# A nanobody against a Sinorhizobium phage ABA sandwich domain-containing protein

The target, a phage ABA sandwich domain-containing protein from Sinorhizobium: MDLQRVLKRLENADSPSRSLDAAIAEVIGWKKRVEETTDPKTGEKRVRTLWLVPAGDDVGRVPHYTSNLQDAFDLAHAIRPSQTGGCSWVDGRGTAIIGEGEYVPAPSPALALCIAALRILQSEQPRAASG

The starting nanobody, numbered sequentially like the target: QVQLQESGGGLVQPGGSLRLSCAASGSFFYILPMGWYRQAPGKQREQVATIIGDSLITYADSVKGRFTISRDNAKNTVYLQMNSLKPEDTAVYYCNARWVPSSNRLQESWGQGTQVTVSS

Modelled complex:
């Protein structure tokens, strides 16, 4: 999924969700695999969704980026290590800032931090030399 | 426990090219981003180029259009092709990776650095 579209979803979200976590994961390199198998004894079809880790083939669990503050921090650190930043909350609502970026409000601190981190990533994307 | 090994630095004339390589080894569940940072004498270390996953790339403004980062996931190796080199590109170039061990917390590794010198 496109980074710009994921950012719009995050900025318009009313709450954290696993669907938002999955969208973030796809942006940063997690790959979704949907497997359909048929039970040879019953003929019953099964559909499984597997998530492959970034730049690899191992199966993993997508972090809870939008609801777990540690997972959101790890995302921000992966995008920009050694940055000054802050996160605050009032009545469950969050605000985050990374470096000299804008203050980002959101329905939760983790979601605010995710938006701040992905905005930095978006601002640094190449226009003419994509890899 | 990820170790990073850089290679490809050296002395080059202005307008020349170099290709840096950085190979990751050790034990890890996965490596999220890999990239290059540089530090010139008297300056703070700065990001040069980073790649997340297969194709999500960032460049410093000062290198856009001249440098290209790429990644060989099978070898856990990242490359920095540096073209049209300028004296201001002179620095120690460090490889960086953020990676996840089986025990779940993101970790960071740095290489020891490779010198790039651009002089006439």
């Amino acid at each position: 999924m496109d980074l710009q579209r994921v950012l719009k979803r995050l900025e318009n979200a009313d709450s954290p969700s696993r669907s938002l976590d999955a969208a973030i994961a796809e942006v940063i390199g997690w790959k979704k695999r949907v497997e359909e198998t048929t039970d040879p004894k019953t003929g019953e079809k099964r559909v499984r969704t597997l998530w492959l880790v970034p730049a690899g083939d191992d199966v993993g669990r997508v972090p809870h980026y939008t609801s777990n503050l540690q997972d959101a921090f790890d995302l921000a650190h992966a995008i920009r290590p050694s940055q000054t930043g802050g996160c605050s909350w009032v009545d469950g609502r969050g605000t985050a800032i990374i470096g000299e970026g804008e203050y980002v409000p959101a329905p939760s601190p983790a979601l605010a931090l995710c938006i701040a981190a992905l905005r930095i990533l978006q601002s640094e994307q190449p226009r003419a030399a994509s890899g | 426990q990820v170790q990073l090994q850089e290679s490809g630095g050296g002395l080059v004339q202005p307008g020349g090219s170099l290709r840096l390589s950085c190979a990751a080894s050790g034990s890890f569940f996965y490596i999220l981003p890999m990239g290059w940072y540089r530090q010139a004498p008297g300056k703070q270390r700065e990001q040069v180029a980073t790649i997340i996953g297969d194709s999500l790339i960032t460049y410093a403004d000062s290198v856009k259009g001249r440098f290209t980062i790429s990644r060989d996931n099978a070898k856990n190796t990242v490359y920095l092709q540096m073209n049209s080199l300028k004296p201001e590109d002179t620095a120690v170039y460090y490889c960086n990776a953020r990676w996840v061990p089986s025990s779940n917390r993101l970790q960071e590794s740095w290489g020891q650095g490779t010198q790039v010198t651009v002089s006439s």

Every structure and outcome here is a prediction, and none comes from a binding experiment.

## The CDR3 and CDR2 loops

The first trial is Trp99Tyr, in the binder's CDR3, where the tryptophan has no stable contact with the target. The design ranks level with the starting nanobody, which remains the baseline. Tyrosine makes no lasting contact either, so the choice of ring probably matters little.

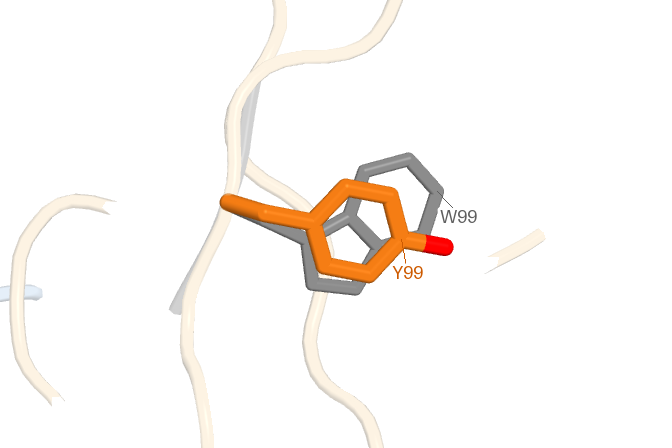
Trp99Tyr, with the old side chain gray and the new one orange; target residues, blue in these close-ups, are too distant to appear. Each close-up shows one of several predicted models, with close polar atoms joined by dashes; the text goes by what most predictions agree on, which may be fewer bonds.

Ile52Leu alters a CDR2 residue nestled against the target's Ile28, Ile79 and Leu121. The ranking holds steady, and isoleucine stays. Leucine keeps only Ile28, and the binder's Arg105 leaves the target's Gln70, yet neither change has an evident cost.

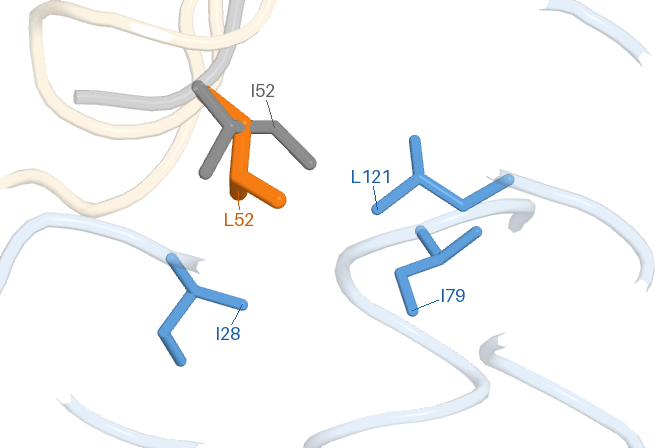
Ile52Leu with the target's Ile28, Ile79 and Leu121.

Thr58Asp replaces a CDR2 threonine resting on the target's Glu124. The modelled interaction gets weaker. The variant has no reliable pose, but placing a negative charge beside a glutamate is a plausible cause.

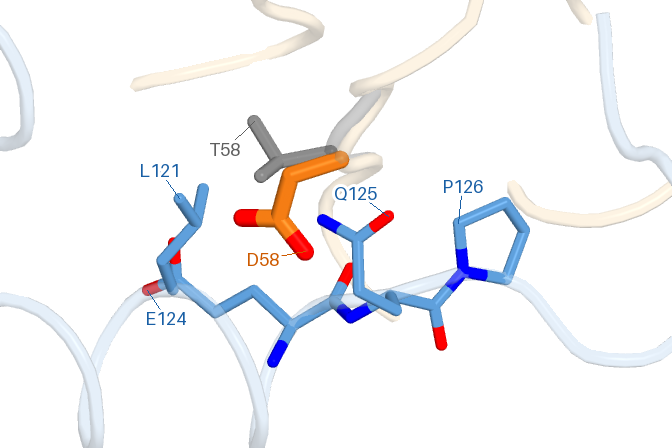
Thr58Asp overlaid on the baseline pose, near the target's Leu121, Glu124, Gln125 and Pro126.

Next door, Tyr59Ile removes a ring that lies against the target's Pro126. There is no clear predicted gain or loss, so the baseline stands. Isoleucine only grazes the target's Glu124, suggesting that the proline contact is dispensable.

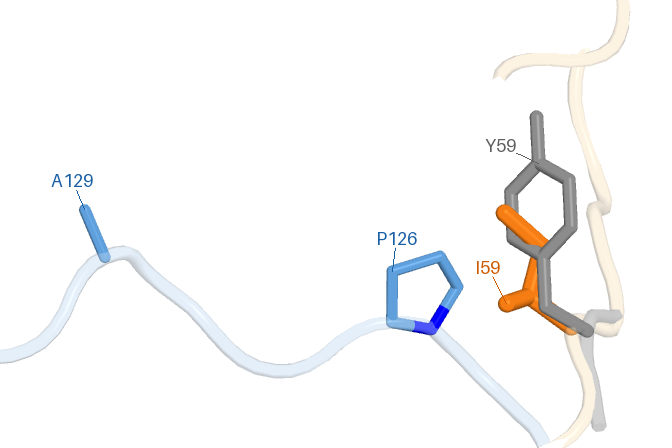
Tyr59Ile with the target's Pro126 and Ala129.

## CDR1 and position 52

Phe29Leu shrinks a CDR1 side chain that covers the target's Val53, Asp58 and Gly60. This design ranks higher and becomes the baseline. Leucine just brushes Val53 and Asp58, so added contact cannot explain the gain. A smaller residue may sit more easily against this partly polar loop.

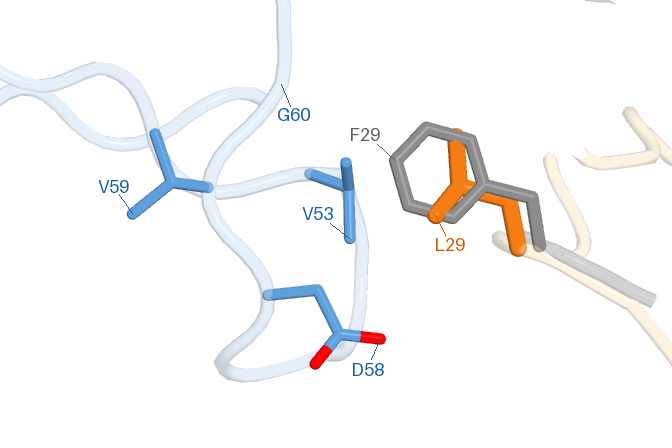
Phe29Leu beside the target's Val53, Asp58, Val59 and Gly60.

Leu32Ala trims another CDR1 residue, which reaches the target's Ile28, Pro54 and Ala78. A large predicted loss follows, and the model cannot place the binder with confidence. Leucine links two target helices and a loop, a span that alanine's methyl group is presumably too short to fill.

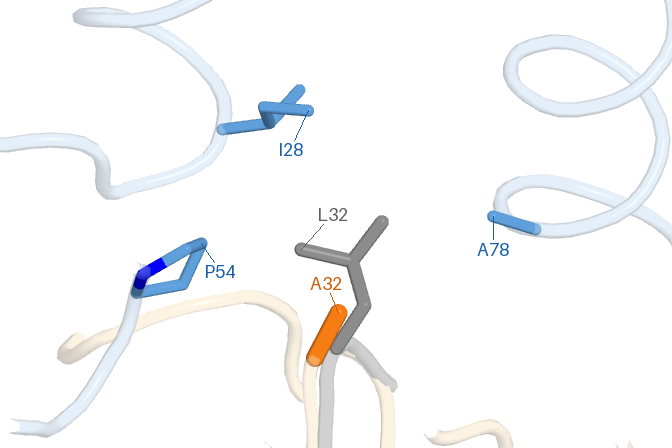
Leu32Ala among the target's Ile28, Pro54 and Ala78.

Ile52Val takes one carbon from the CDR2 isoleucine, which in this baseline touches the target's Ile28 and Ile79. The design ranks lower. Valine holds Ile28 alone, although the binder's Leu56 picks up the target's Leu121. This hydrophobic patch seems to favor a longer side chain.

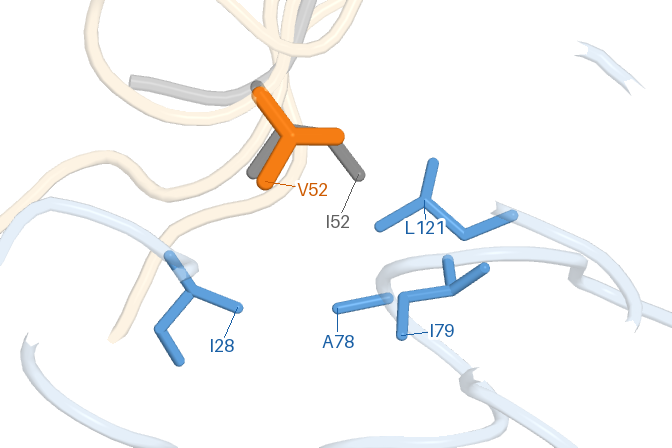
Ile52Val facing the target's Ile28, Ala78, Ile79 and Leu121.

Ile52Leu now returns with Leu29 present, again replacing the isoleucine on the target's Ile28 and Ile79. The modelled interaction gets stronger, and Leu52 joins the baseline. It touches Ile28 and Leu121, while the binder's Leu106 gains a backbone hydrogen bond to the target's Asp74.

Other contacts go: the binder's Leu32 leaves Ile28, its Ile57 loses a backbone hydrogen bond to Gln125, and its Arg105 loses a salt bridge to Asp74. Reaching the target's Leu121 may help, but the same mutation was neutral alongside Phe29, so the benefit appears to depend on context.

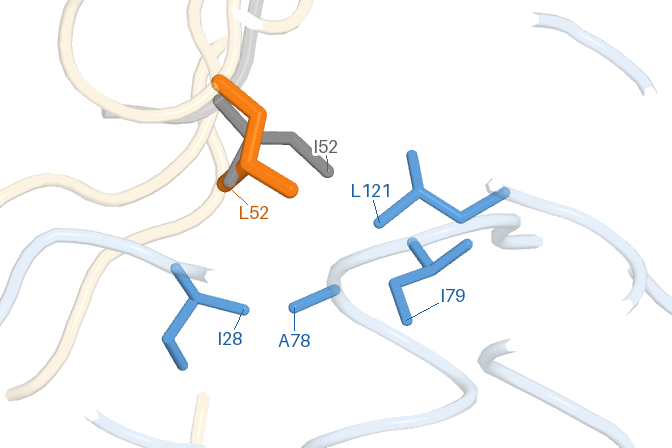
Ile52Leu in the Leu29 design, with the target's Ile28, Ala78, Ile79 and Leu121.

## Polar and hydrophobic positions across the loops

Ser102Tyr enlarges a CDR3 residue with no persistent target contact. The result is a predicted loss. Tyrosine finds no steady partner either. Elsewhere, the binder's Ile57 and Thr58 gain hydrogen bonds to the target's Gln125 and Glu124, while Leu106 loses its bond to Asp74. These shifts offer no clear explanation.

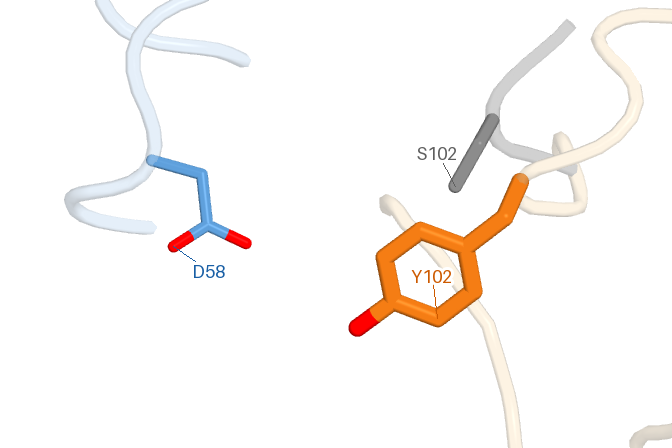
Ser102Tyr near the target's Asp58.

Leu56Asn puts an amide in CDR2 where leucine leans on the target's Val27 and Gln125. The design ranks far lower. Asparagine touches the target's Leu121 instead, and the binder's Arg98 loses both its packing on the target's Ala78 and its hydrogen bond to that backbone. A polar group is probably a poor cover for this largely hydrophobic surface.

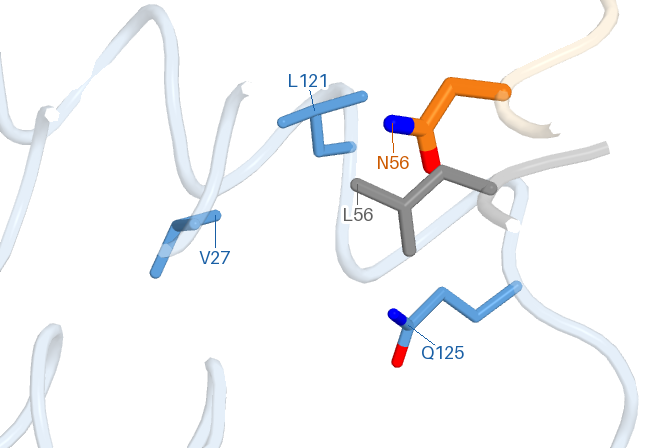
Leu56Asn with the target's Val27, Leu121 and Gln125.

In CDR1, Tyr30Asn replaces a ring set against the target's Trp30, Val53 and Pro54. The modelled interaction gets much weaker, and no dependable pose emerges. Aromatic rings pair well with tryptophan and proline, and a small amide likely cannot supply that broad surface.

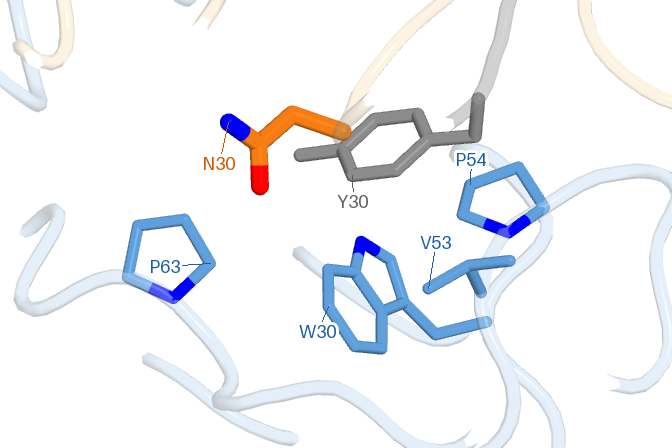
Tyr30Asn overlaid on the baseline pose, with the target's Trp30, Val53, Pro54 and Pro63.

Thr58Arg brings a positive charge to the CDR2 position resting on the target's Glu124. It ranks below the baseline. Arginine forms a salt bridge with Glu124 but also comes close to the target's positive Arg80, which may offset the attraction. The binder's Ile57 regains its backbone bond to Gln125, and Leu106 loses its own to Asp74. With aspartate also ranking lower, a small neutral residue looks best suited here.

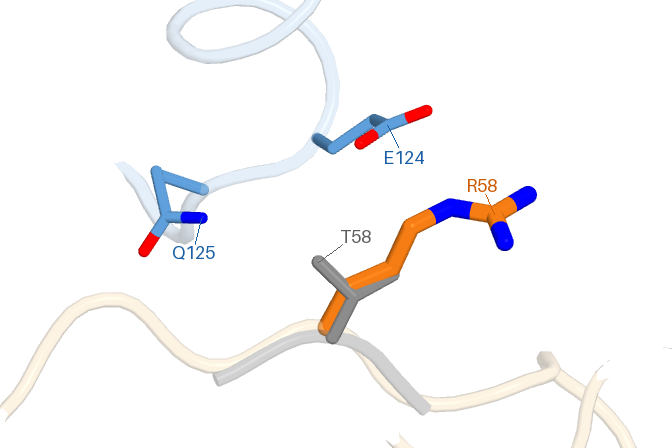
Thr58Arg beside the target's Glu124 and Gln125.

## The helical surfaces around the target's Ala78 and Val27

Pro33Val changes a CDR1 proline that sits on the target's Ala78. It brings a large predicted gain and is carried into the baseline. Valine keeps the Ala78 contact, the binder's Leu32 recovers the target's Ile28, and Thr58 hydrogen-bonds to Glu124, though the binder's Asp54 loses a salt bridge to the target's Lys31. Removing proline's backbone constraint may let CDR1 settle better while keeping a compact hydrophobic group in place.

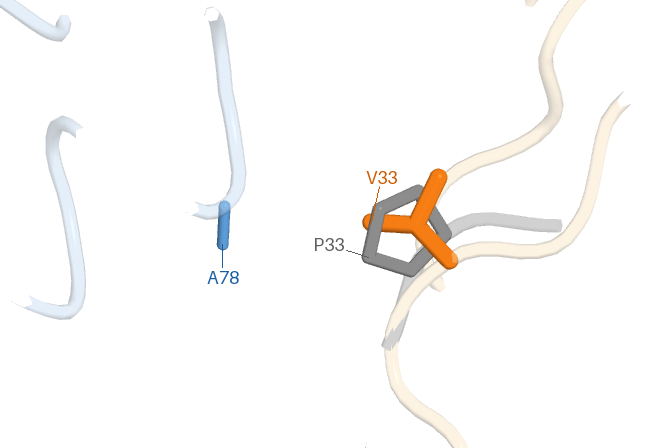
Pro33Val against the target's Ala78.

Leu106Tyr swaps a CDR3 leucine lying along the target's Asp74, His77 and Ala78. The modelled interaction weakens. Tyrosine retains only Asp74, and in CDR2 the Thr58 hydrogen bond to Glu124 gives way to Ile57's backbone bond to Gln125. The flat ring probably follows the helix surface less well than leucine does.

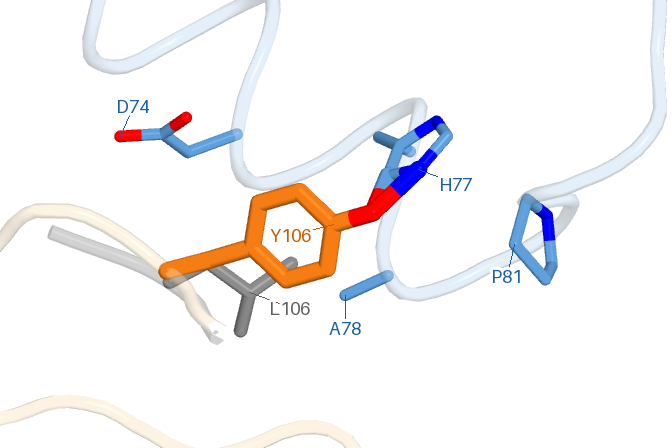
Leu106Tyr with the target's Asp74, His77, Ala78 and Pro81.

Leu106Gly removes that same side chain from the target's Asp74, His77 and Ala78 altogether. The predicted loss is large. Glycine makes only a backbone hydrogen bond to His77, while the binder's Val33 loses Ala78 and Thr58 loses its Glu124 bond.

Contacts do appear from the binder's Leu52, Asp54 and Arg98 to the target's Leu121, Lys31 and Ile79 backbone, respectively, but they fail to compensate. Taken with tyrosine, this suggests that leucine's fit along the helix is what counts.

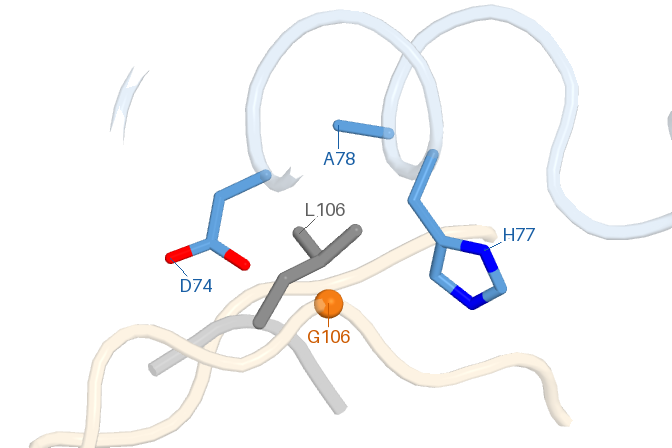
Leu106Gly with the target's Asp74, His77 and Ala78.

Leu56Thr shortens the CDR2 leucine that contacts the target's Val27 and Gln125. The design ranks lower. Like asparagine, threonine touches only the target's Leu121, and here the binder's Thr58 also loses its Glu124 hydrogen bond. Both shorter, polar replacements give up Val27, pointing to a need for hydrophobic reach.

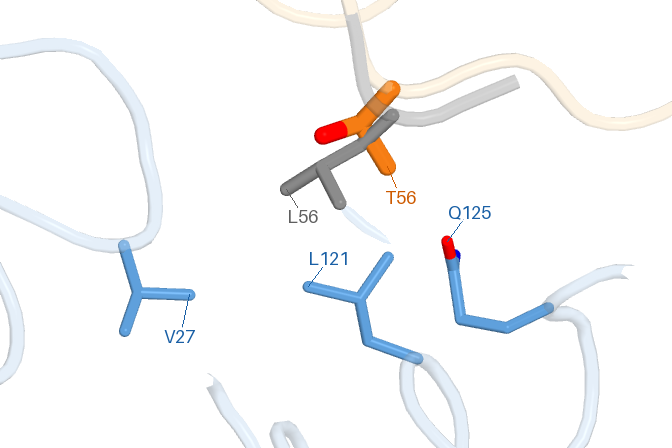
Leu56Thr with the target's Val27, Leu121 and Gln125.

## The whole interface

The best design carries Phe29Leu, Pro33Val and Ile52Leu. It ranks far higher than the starting nanobody, and its interface is predicted with confidence.

Its sequence: QVQLQESGGGLVQPGGSLRLSCAASGSFLYILVMGWYRQAPGKQREQVATILGDSLITYADSVKGRFTISRDNAKNTVYLQMNSLKPEDTAVYYCNARWVPSSNRLQESWGQGTQVTVSS

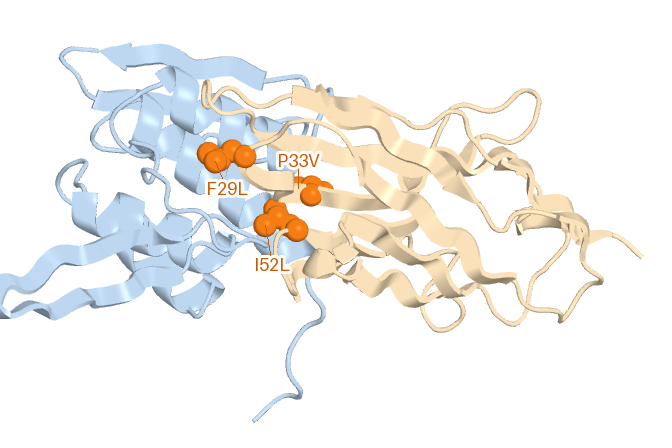
The final complex, with the target pale blue, the binder pale orange and the side chains that differ from the start as orange spheres.

For this target, the predictions favor well-fitted hydrophobic side chains from all three loops. The binder positions that appear to carry the interface are an aromatic Tyr30 on the target's Trp30, Val53 and Pro54, Leu32 on Ile28 and Pro54, Leu56 on Val27 and Gln125, and Leu106 along Asp74, His77 and Ala78. Around these, the predictions prefer valine to proline at binder position 33, leucine to phenylalanine at 29, and, once Leu29 is present, leucine at 52.

Polar support in the model comes from the binder's small, neutral Thr58, which hydrogen-bonds to the target's Glu124. Its Arg98 and Arg105 bond to the target's Ala78 backbone and Gln70, though neither arginine is tested by mutation.

The predictions argue against small or polar replacements at binder positions 30, 32, 56 and 106, valine at 52, either charge at 58, and tyrosine at 102 or 106. A new salt bridge or hydrogen bond alone is no assurance of a predicted gain, particularly when hydrophobic packing is lost along the way.